# Tuning a minibinder against a Paenibacillaceae polyketide cyclase/dehydrase

The target is a polyketide cyclase/dehydrase from Paenibacillaceae, or possibly one domain of it: MSTIRKEILIEAPPEQVWDAVSDIGAVHYRLVPGYTENTLVDGYERTLLLPNGGMTREYIVSIDDEERRMAYAVVEGRMPFLHHHASFQVFPHGDNGAKLIWITDFLPTHLAPEIEARIKRGAEVMKETIEAEAKGGVR

The starting design is an 85-residue minibinder: MSQSERNLKILAEAIIKLLKIAEKAEPEEREEYLKRAERLIEMLEERHGDSERGKRFLEVLKKFVEAVKKGEKPDYEEFIEKELQ

Backbone model:
């Protein structure tokens, strides 16, 4: 399957979740600390510096504050993508929570098991990190 | 610090980290870490090669790569203290 949709329930206000997701230079401490060591932003390009010296270079395709939607594409990195496009979109959920929808489209299709595993772990870390920041930013 | 200055510092730190790993790596792994360092140097040149600070960083970091290739230990700490804090 070349499309993976992940729904992430986050116990934080939608505005705070969107603020974290749309802060494109802060991936390494607001979203996935430990999986990314640093983040470079240069115009519409974002480079994630990884443990062991790897990197992933991405284009930020759009940031839409009204829809709380951000789209990006991996254009260089360790995964042998022929094509990649992904998005985050934030919705209200319940009284005080948010639903973060993460959609990833890619080729070739045989990458799906590895991409799904990475998305699952990334979703867990993003949920924990964003919720911790909402409660006062304690670890 | 400007975004450009922050990016330059982060790239230089990442390159030095890779070179330190390459120094300690087994010979068969060393070339891979050197290639990664050289790829980051290419990115630094593309994005910062027109500035005086970028040109200075390139000159020094390329010398560090050559030293590691020769089995020599670069003086990373002098560069870090003078340029990166």

The site on the target spans strand residues E37 to D42, E45, T47, L49, G53 to M55, R57 and E76, together with loop residues H28, P51 and N52. The binder meets it with two helices. Helix 1 lies across the target's E37, N38 and L40, while helix 2 reaches its N52, M55 and the charged D42, E45, R57 and E76.

All structures and outcomes here are computed, and none is measured. Each design is built on and compared with the reference, meaning the best design so far. Substitutions always belong to the binder.

## 1. Y33F

Y33, in helix 2, only grazes the target's N52. For Y33F, predicted binding holds steady, and the starting design remains the reference. Phenylalanine makes the same faint contact, so the tyrosine hydroxyl seems to contribute little.

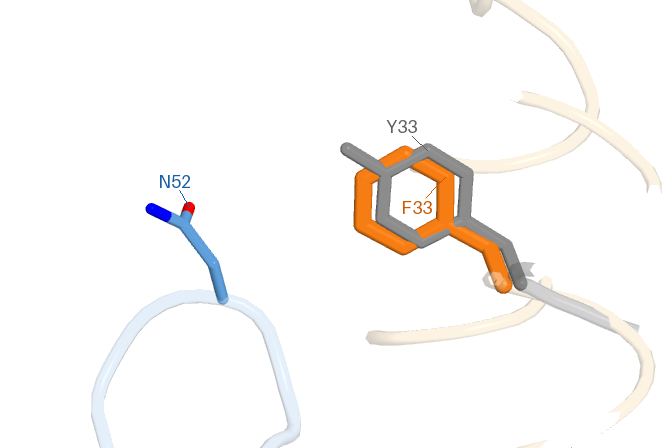
Y33F beside target N52, with the old side chain in gray, the new one in orange and target residues in blue. Each close-up shows one of several predicted models, with close polar atoms joined by dashes; some don't hold up in repeat predictions, and the text doesn't count them.

## 2. L11R

L11, in helix 1, rests against the target's L40. The L11R form is predicted to grip the target less tightly. Arginine still reaches that leucine and adds a salt bridge to target D42, which also gains a hydrogen bond from the binder's N7. These polar contacts probably fail to repay the cost of placing a charge in a hydrophobic contact.

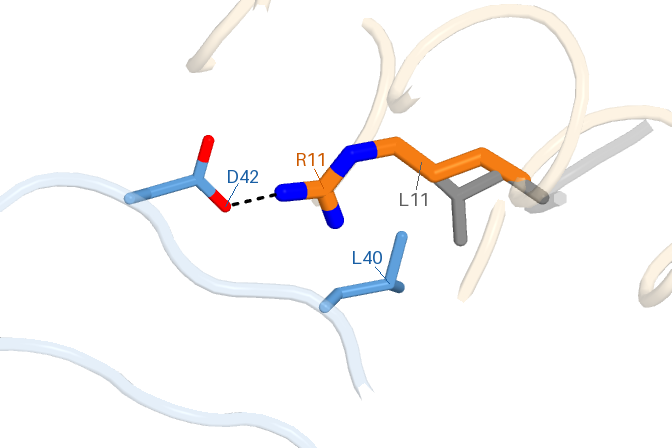
L11R with target L40 and D42.

## 3. L11E and R47A

L11 covers the target's L40, while R47, in helix 2, forms salt bridges with the target's D42 and E45. When L11E and R47A are modeled together, the complex is greatly destabilized. No reliable pose emerges, so new contacts cannot be read. Adding an acid and removing a base near an acidic patch could both hurt, but their effects cannot be separated.

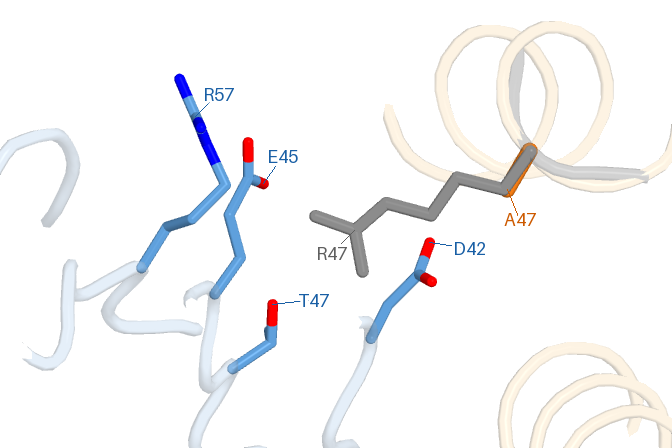
R47A laid onto the earlier design's pose, with target D42, E45, T47 and R57.

## 4. R47K

Besides pairing with the target's D42 and E45, R47 lies near a like charge, target R57. The R47K variant is a stronger predicted binder and becomes the reference. Lysine keeps both salt bridges and is still close to that arginine. The binder's E46 now pairs with target R57, which may account for the gain.

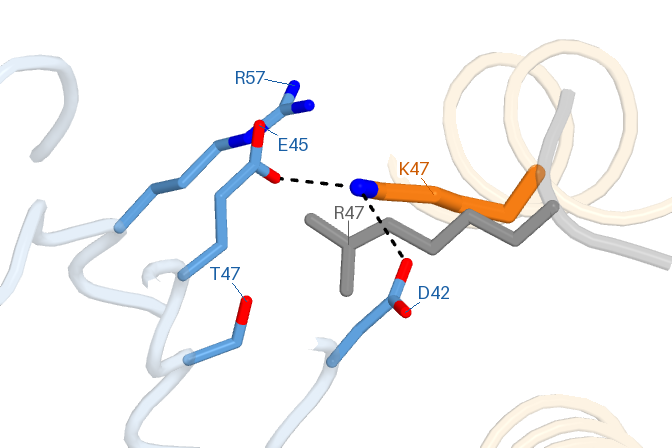
R47K with target D42, E45, T47 and R57.

## 5. N7Y

N7, in helix 1, leans on the target's L40 and hydrogen-bonds to the backbone of its V41. The computed effect of N7Y on binding is negative. Tyrosine keeps the leucine contact but loses the hydrogen bond. A large ring may fit poorly where a compact amide sits against the strand.

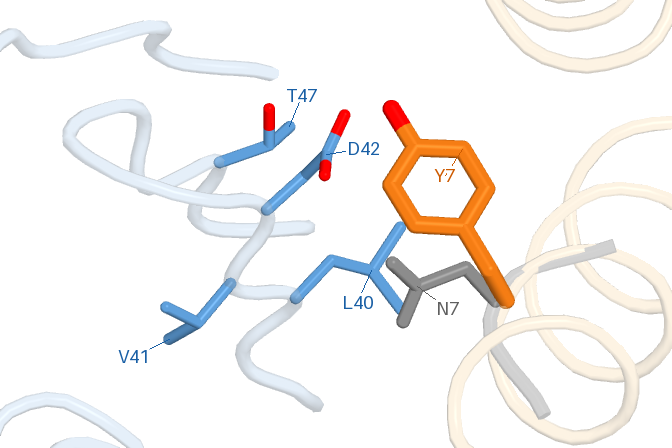
N7Y with target L40, V41, D42 and T47.

## 6. R6A and L18F

In helix 1, R6 brushes the target's N38 and T39, and L18 sits against its G53. For R6A with L18F, predicted binding is lower. Alanine makes no lasting contact, and phenylalanine shifts onto target G54. Either the lost reach or the added bulk could be responsible.

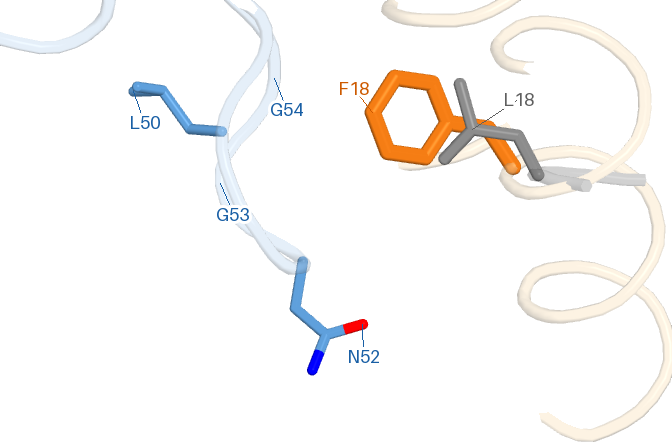
L18F with target L50, N52, G53 and G54.

## 7. N7R

This design returns to N7, which touches the target's L40 and bonds to its V41 backbone. The N7R form is expected to hold the target less tightly. Arginine preserves both interactions and adds packing and a salt bridge with target D42, so the contacts do not explain the loss. Taken with N7Y, the result suggests that larger side chains suit this position poorly.

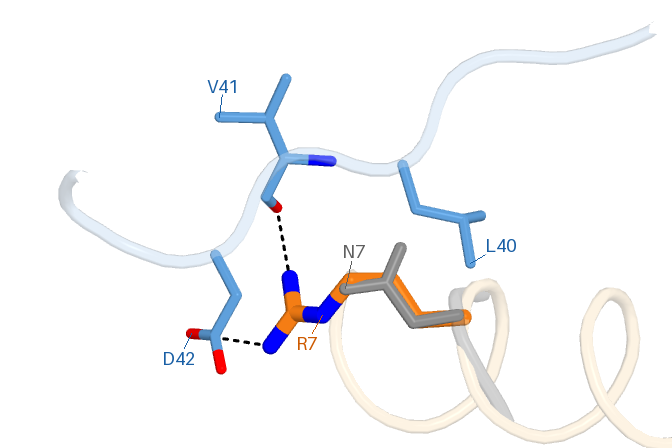
N7R with target L40, V41 and D42.

## 8. L18N

L18 lies against the target's G53. When L18N is modeled, the complex is stabilized, and this design, which also carries R47K, becomes the reference. Asparagine stays against the glycine and hydrogen-bonds to its backbone. The binder's R36 gains contact with target G54, while the binder's L40 eases off target M55. Glycine leaves its backbone accessible, which probably makes a small amide a better partner than leucine.

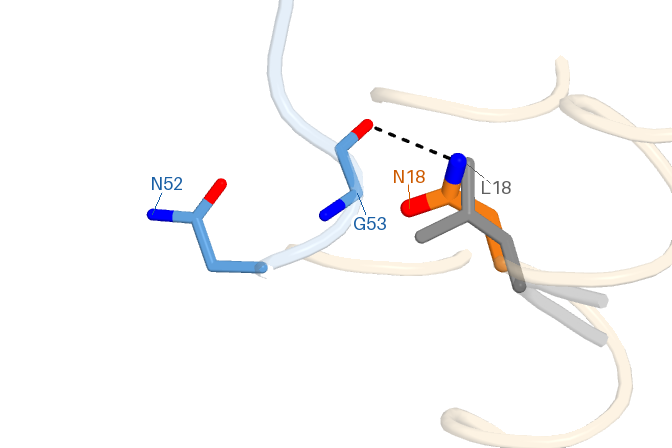
L18N with target N52 and G53.

## 9. K20Q

K20, in helix 1, has no persistent contact with the target. The K20Q variant is no different from the reference in predicted binding and is not carried forward. Glutamine also stays clear of the target, which likely explains the indifference.

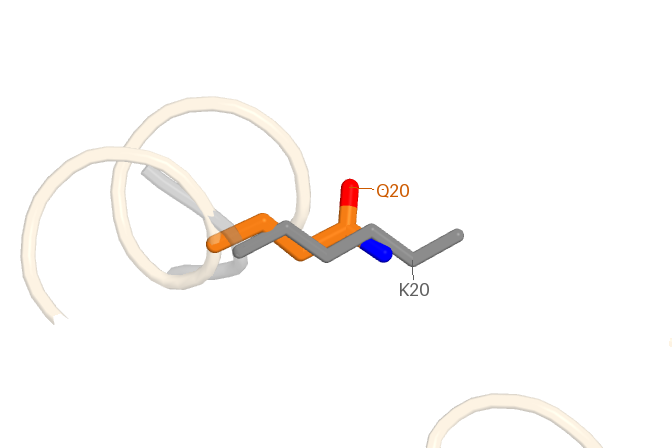
K20Q, with no target residue close enough to be drawn.

## 10. N7T and R39Y

N7 touches the target's L40 and bonds to its V41 backbone. R39, in helix 2, forms a salt bridge with target E76, close to target R57. The computed effect of N7T with R39Y is strongly negative.

Threonine keeps only the leucine contact. Tyrosine lies against the target's M55 and E76 and hydrogen-bonds to its R57, and the binder's L40 settles back onto that methionine. The new contacts apparently cannot replace a backbone hydrogen bond and a salt bridge, though neither substitution can be blamed alone.

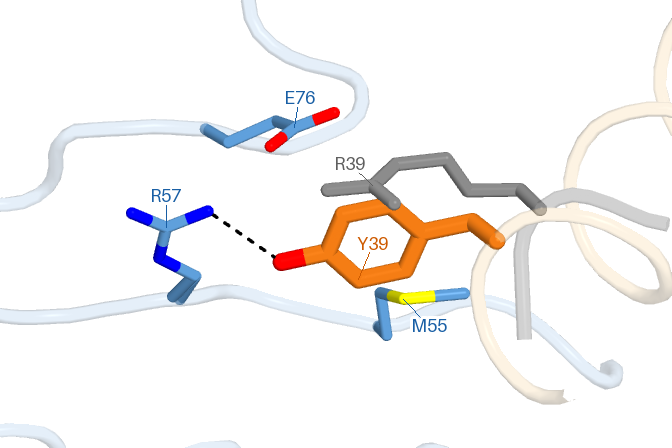
R39Y with target M55, R57 and E76.

## 11. Y33N

Y33 makes only glancing contact with the target's N52. For Y33N, predicted binding is about level, and the reference stands. Asparagine gains a hydrogen bond to the backbone of target N52. At the rim of an interface, such a bond may be worth little more than the bonds to water that it replaces.

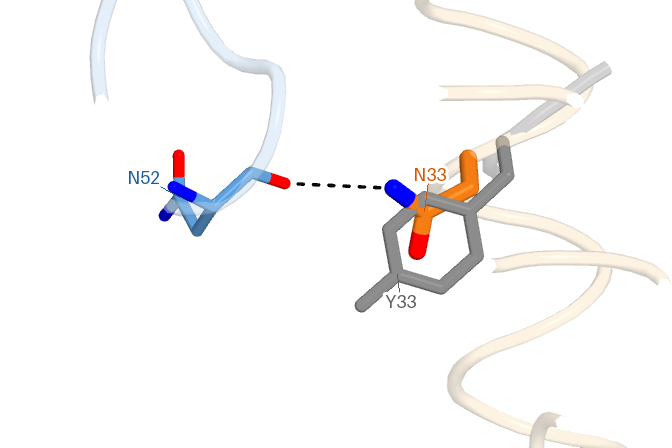
Y33N with target N52.

## 12. L40Y

The binder's own L40, in helix 2, lightly touches the target's L49, G53 and M55. The L40Y form is predicted to grip about as tightly as the reference and is not kept.

Tyrosine presses against target L49 and M55 and hydrogen-bonds to the backbones of target G53 and G54. The binder's I10 also reaches target L49, but its A14 loses that contact and its M43 leaves target T47. The gains and losses plausibly cancel.

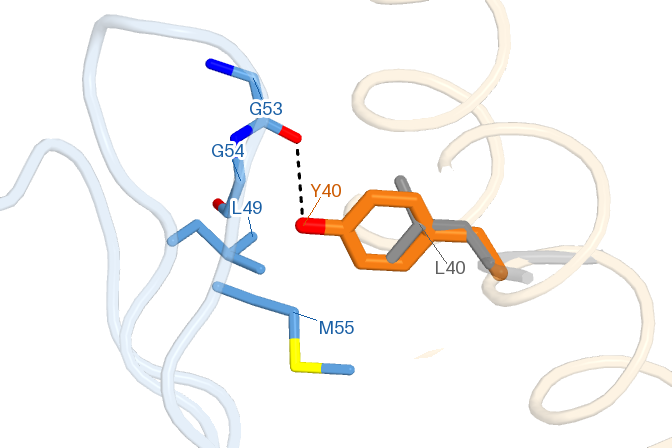
Binder L40Y with target L49, G53, G54 and M55.

## 13. K47R

K47 lies against the target's D42 and forms salt bridges with both that residue and target E45. When K47R is modeled, the complex is essentially unaffected, so lysine stays. Arginine makes the same contacts. Since this reversal has no clear cost, the advantage of lysine in design 4 may be modest or depend on the rest of the sequence.

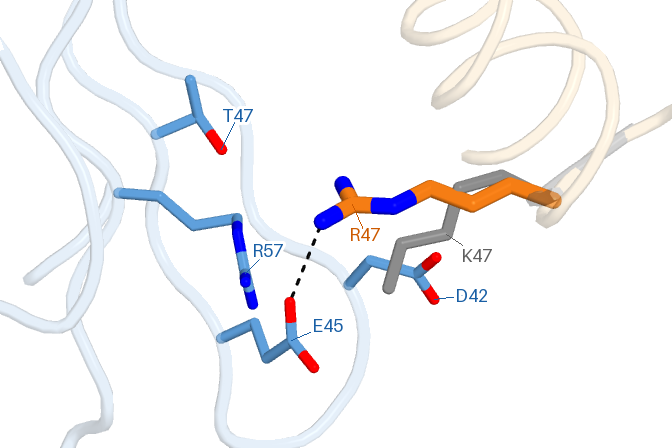
K47R with target D42, E45, T47 and R57.

## 14. I21R and Y33F

I21, in helix 1, and Y33, in helix 2, both skim the target's N52. The variant with I21R and Y33F is a stronger predicted binder and becomes the reference, retaining L18N and R47K.

R21 hydrogen-bonds to the backbone of target P51, while the binder's K17 gives up its bond to that backbone. F33 still only skims target N52. The binder's R36 and R39 gain packing against target N52 and M55, respectively, and its A14 loses target L49. Y33F was neutral in design 1, which points toward the arginine, but I21R is never tested alone.

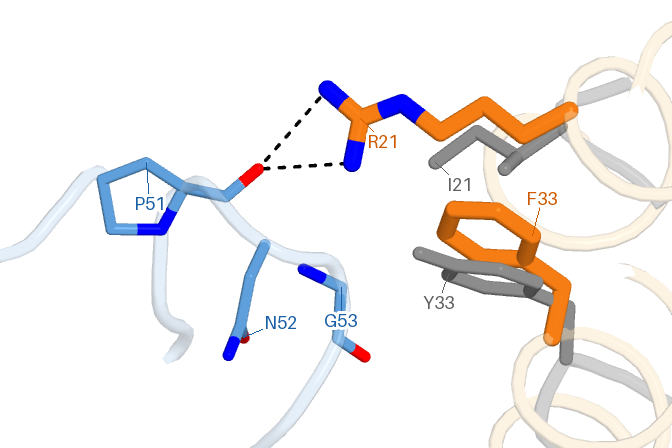
I21R and Y33F with target P51, N52 and G53.

## 15. R21L and R36S

R21 bonds to the target's P51 backbone. R36, in helix 2, bonds to the target's N52 backbone and lies along its N52, G53 and G54. The computed effect of R21L with R36S is a large loss of binding.

Leucine only brushes target N52 and G53, and serine does the same at target G54 and R78. The binder's N18 and R6 lose their hydrogen bonds too, although its A14 and K17 gain contacts. Removing both arginines probably loosens the hold on this turn, with each one's share unknown.

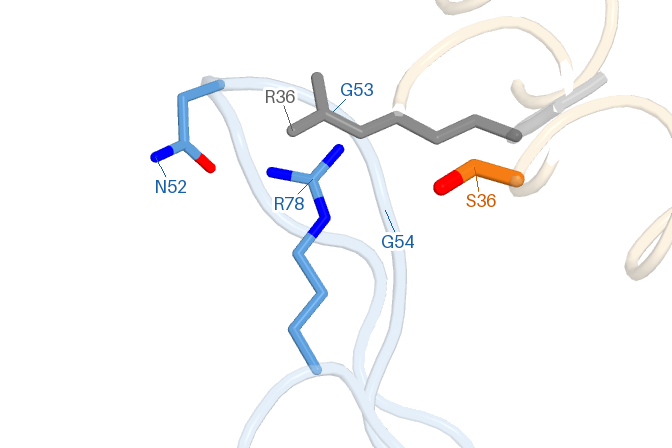
R36S with target N52, G53, G54 and R78.

## 16. R39N and M43A

In helix 2, R39 rests on the target's M55 and pairs with its E76, while M43 covers its T47 and M55. For R39N with M43A, predicted binding is far lower. Asparagine hardly reaches the methionine and has no salt bridge. Alanine keeps the methionine contact but loses the threonine. The binder's K47 moves against target D42, yet shortening both side chains likely leaves this face poorly filled.

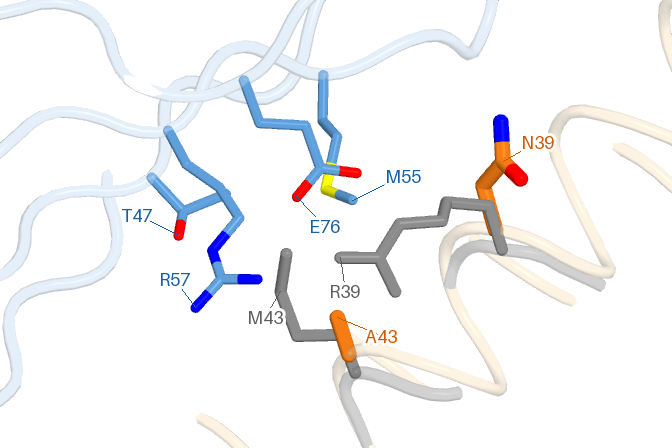
R39N and M43A with target T47, M55, R57 and E76.

## 17. K47Y

K47 bridges the target's D42 and E45, near its R57. The K47Y form is expected to grip the target less tightly. Tyrosine contacts all three and hydrogen-bonds to the last two, but both salt bridges vanish, and the binder's R39 slips off target M55. As lysine and arginine both serve here, positive charge appears to be what matters.

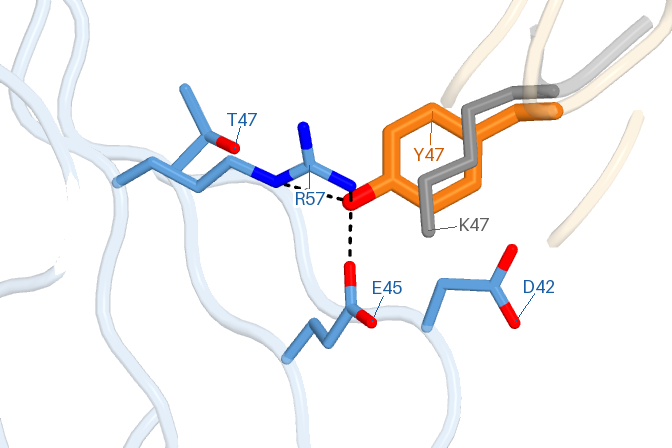
K47Y with target D42, E45, T47 and R57.

## 18. F33E

F33 sits at the margin of the site, just touching target N52. When F33E is modeled, the complex is destabilized. Glutamate's own contact is equally faint, but the binder's R36 loses its packing against target N52 and G54, while its R21 gains contacts with target N52 and its K47 with target D42. Three uncharged residues are tolerated at position 33, so the negative charge may be disturbing the nearby arginines.

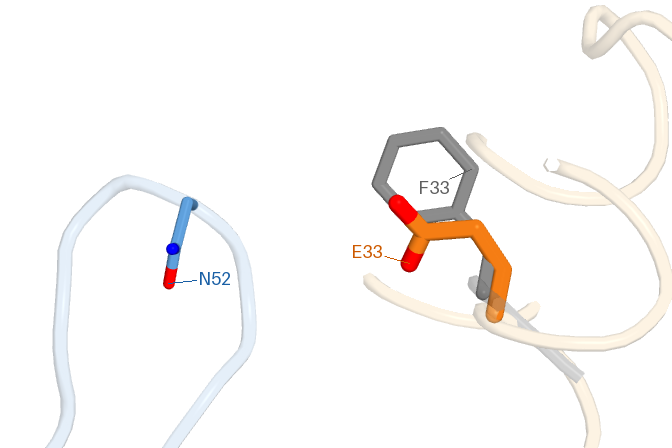
F33E with target N52.

## 19. I10Q and M43Q

I10, in helix 1, rests against the target's N38 and L40, and M43 against its T47 and M55. The variant with I10Q and M43Q is a weaker predicted binder than the reference. Q10 keeps only the leucine contact, and Q43 trades its packing for a hydrogen bond to target T47. The binder's R6 also loses its bonds to target N38 and T39. Reduced hydrophobic contact is a likely cause, at either position or both.

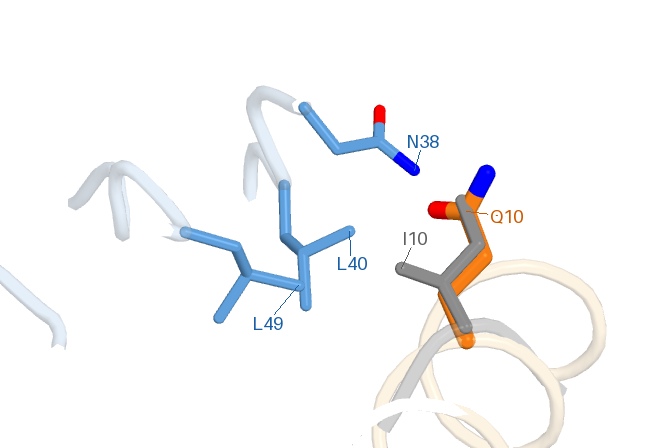
I10Q with target N38, L40 and L49.

## The final design

The best design overall is design 14, which carries L18N, I21R, Y33F and R47K. It is predicted to bind far better than the start, with a confidently modeled interface.

Its sequence is: MSQSERNLKILAEAIIKNLKRAEKAEPEEREEFLKRAERLIEMLEEKHGDSERGKRFLEVLKKFVEAVKKGEKPDYEEFIEKELQ

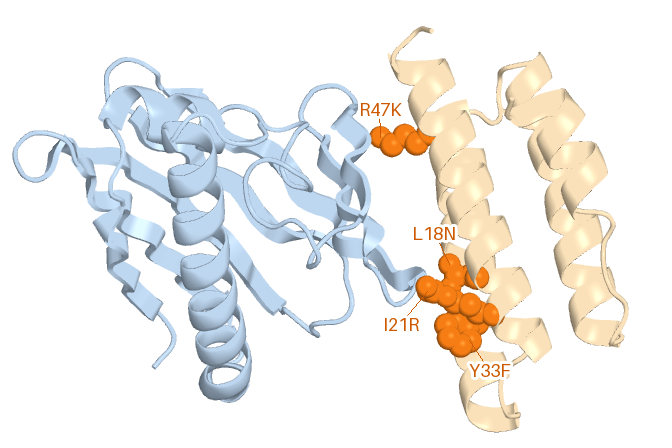
The final complex, with the target in pale blue, the binder in pale orange and side chains that differ from the start as orange spheres.

## What the predictions favor

On helix 1, the predictions favor hydrophobic I10 and L11 over the target's L40, with compact N7 bonding to its V41 backbone. The binder's R6 bonds to target N38 and T39, and its K17 pairs with target E37.

The target's turn from P51 to G54 appears to want hydrogen-bond donors for its backbone: a small amide at binder position 18 and long arginines at 21 and 36.

On helix 2, the models favor lysine or arginine at 47 for target D42 and E45, with E46 facing target R57. They retain R39 for target E76 and M43 over target T47 and M55. Support for positions 10, 21, 36, 39 and 43 comes from paired substitutions and is less certain.

The predictions argue against bulk at binder position 7, charge at 11, an acid at 33 and loss of the positive charge at 47. Extra contacts alone are a poor guide, since several designs gain them with no predicted benefit.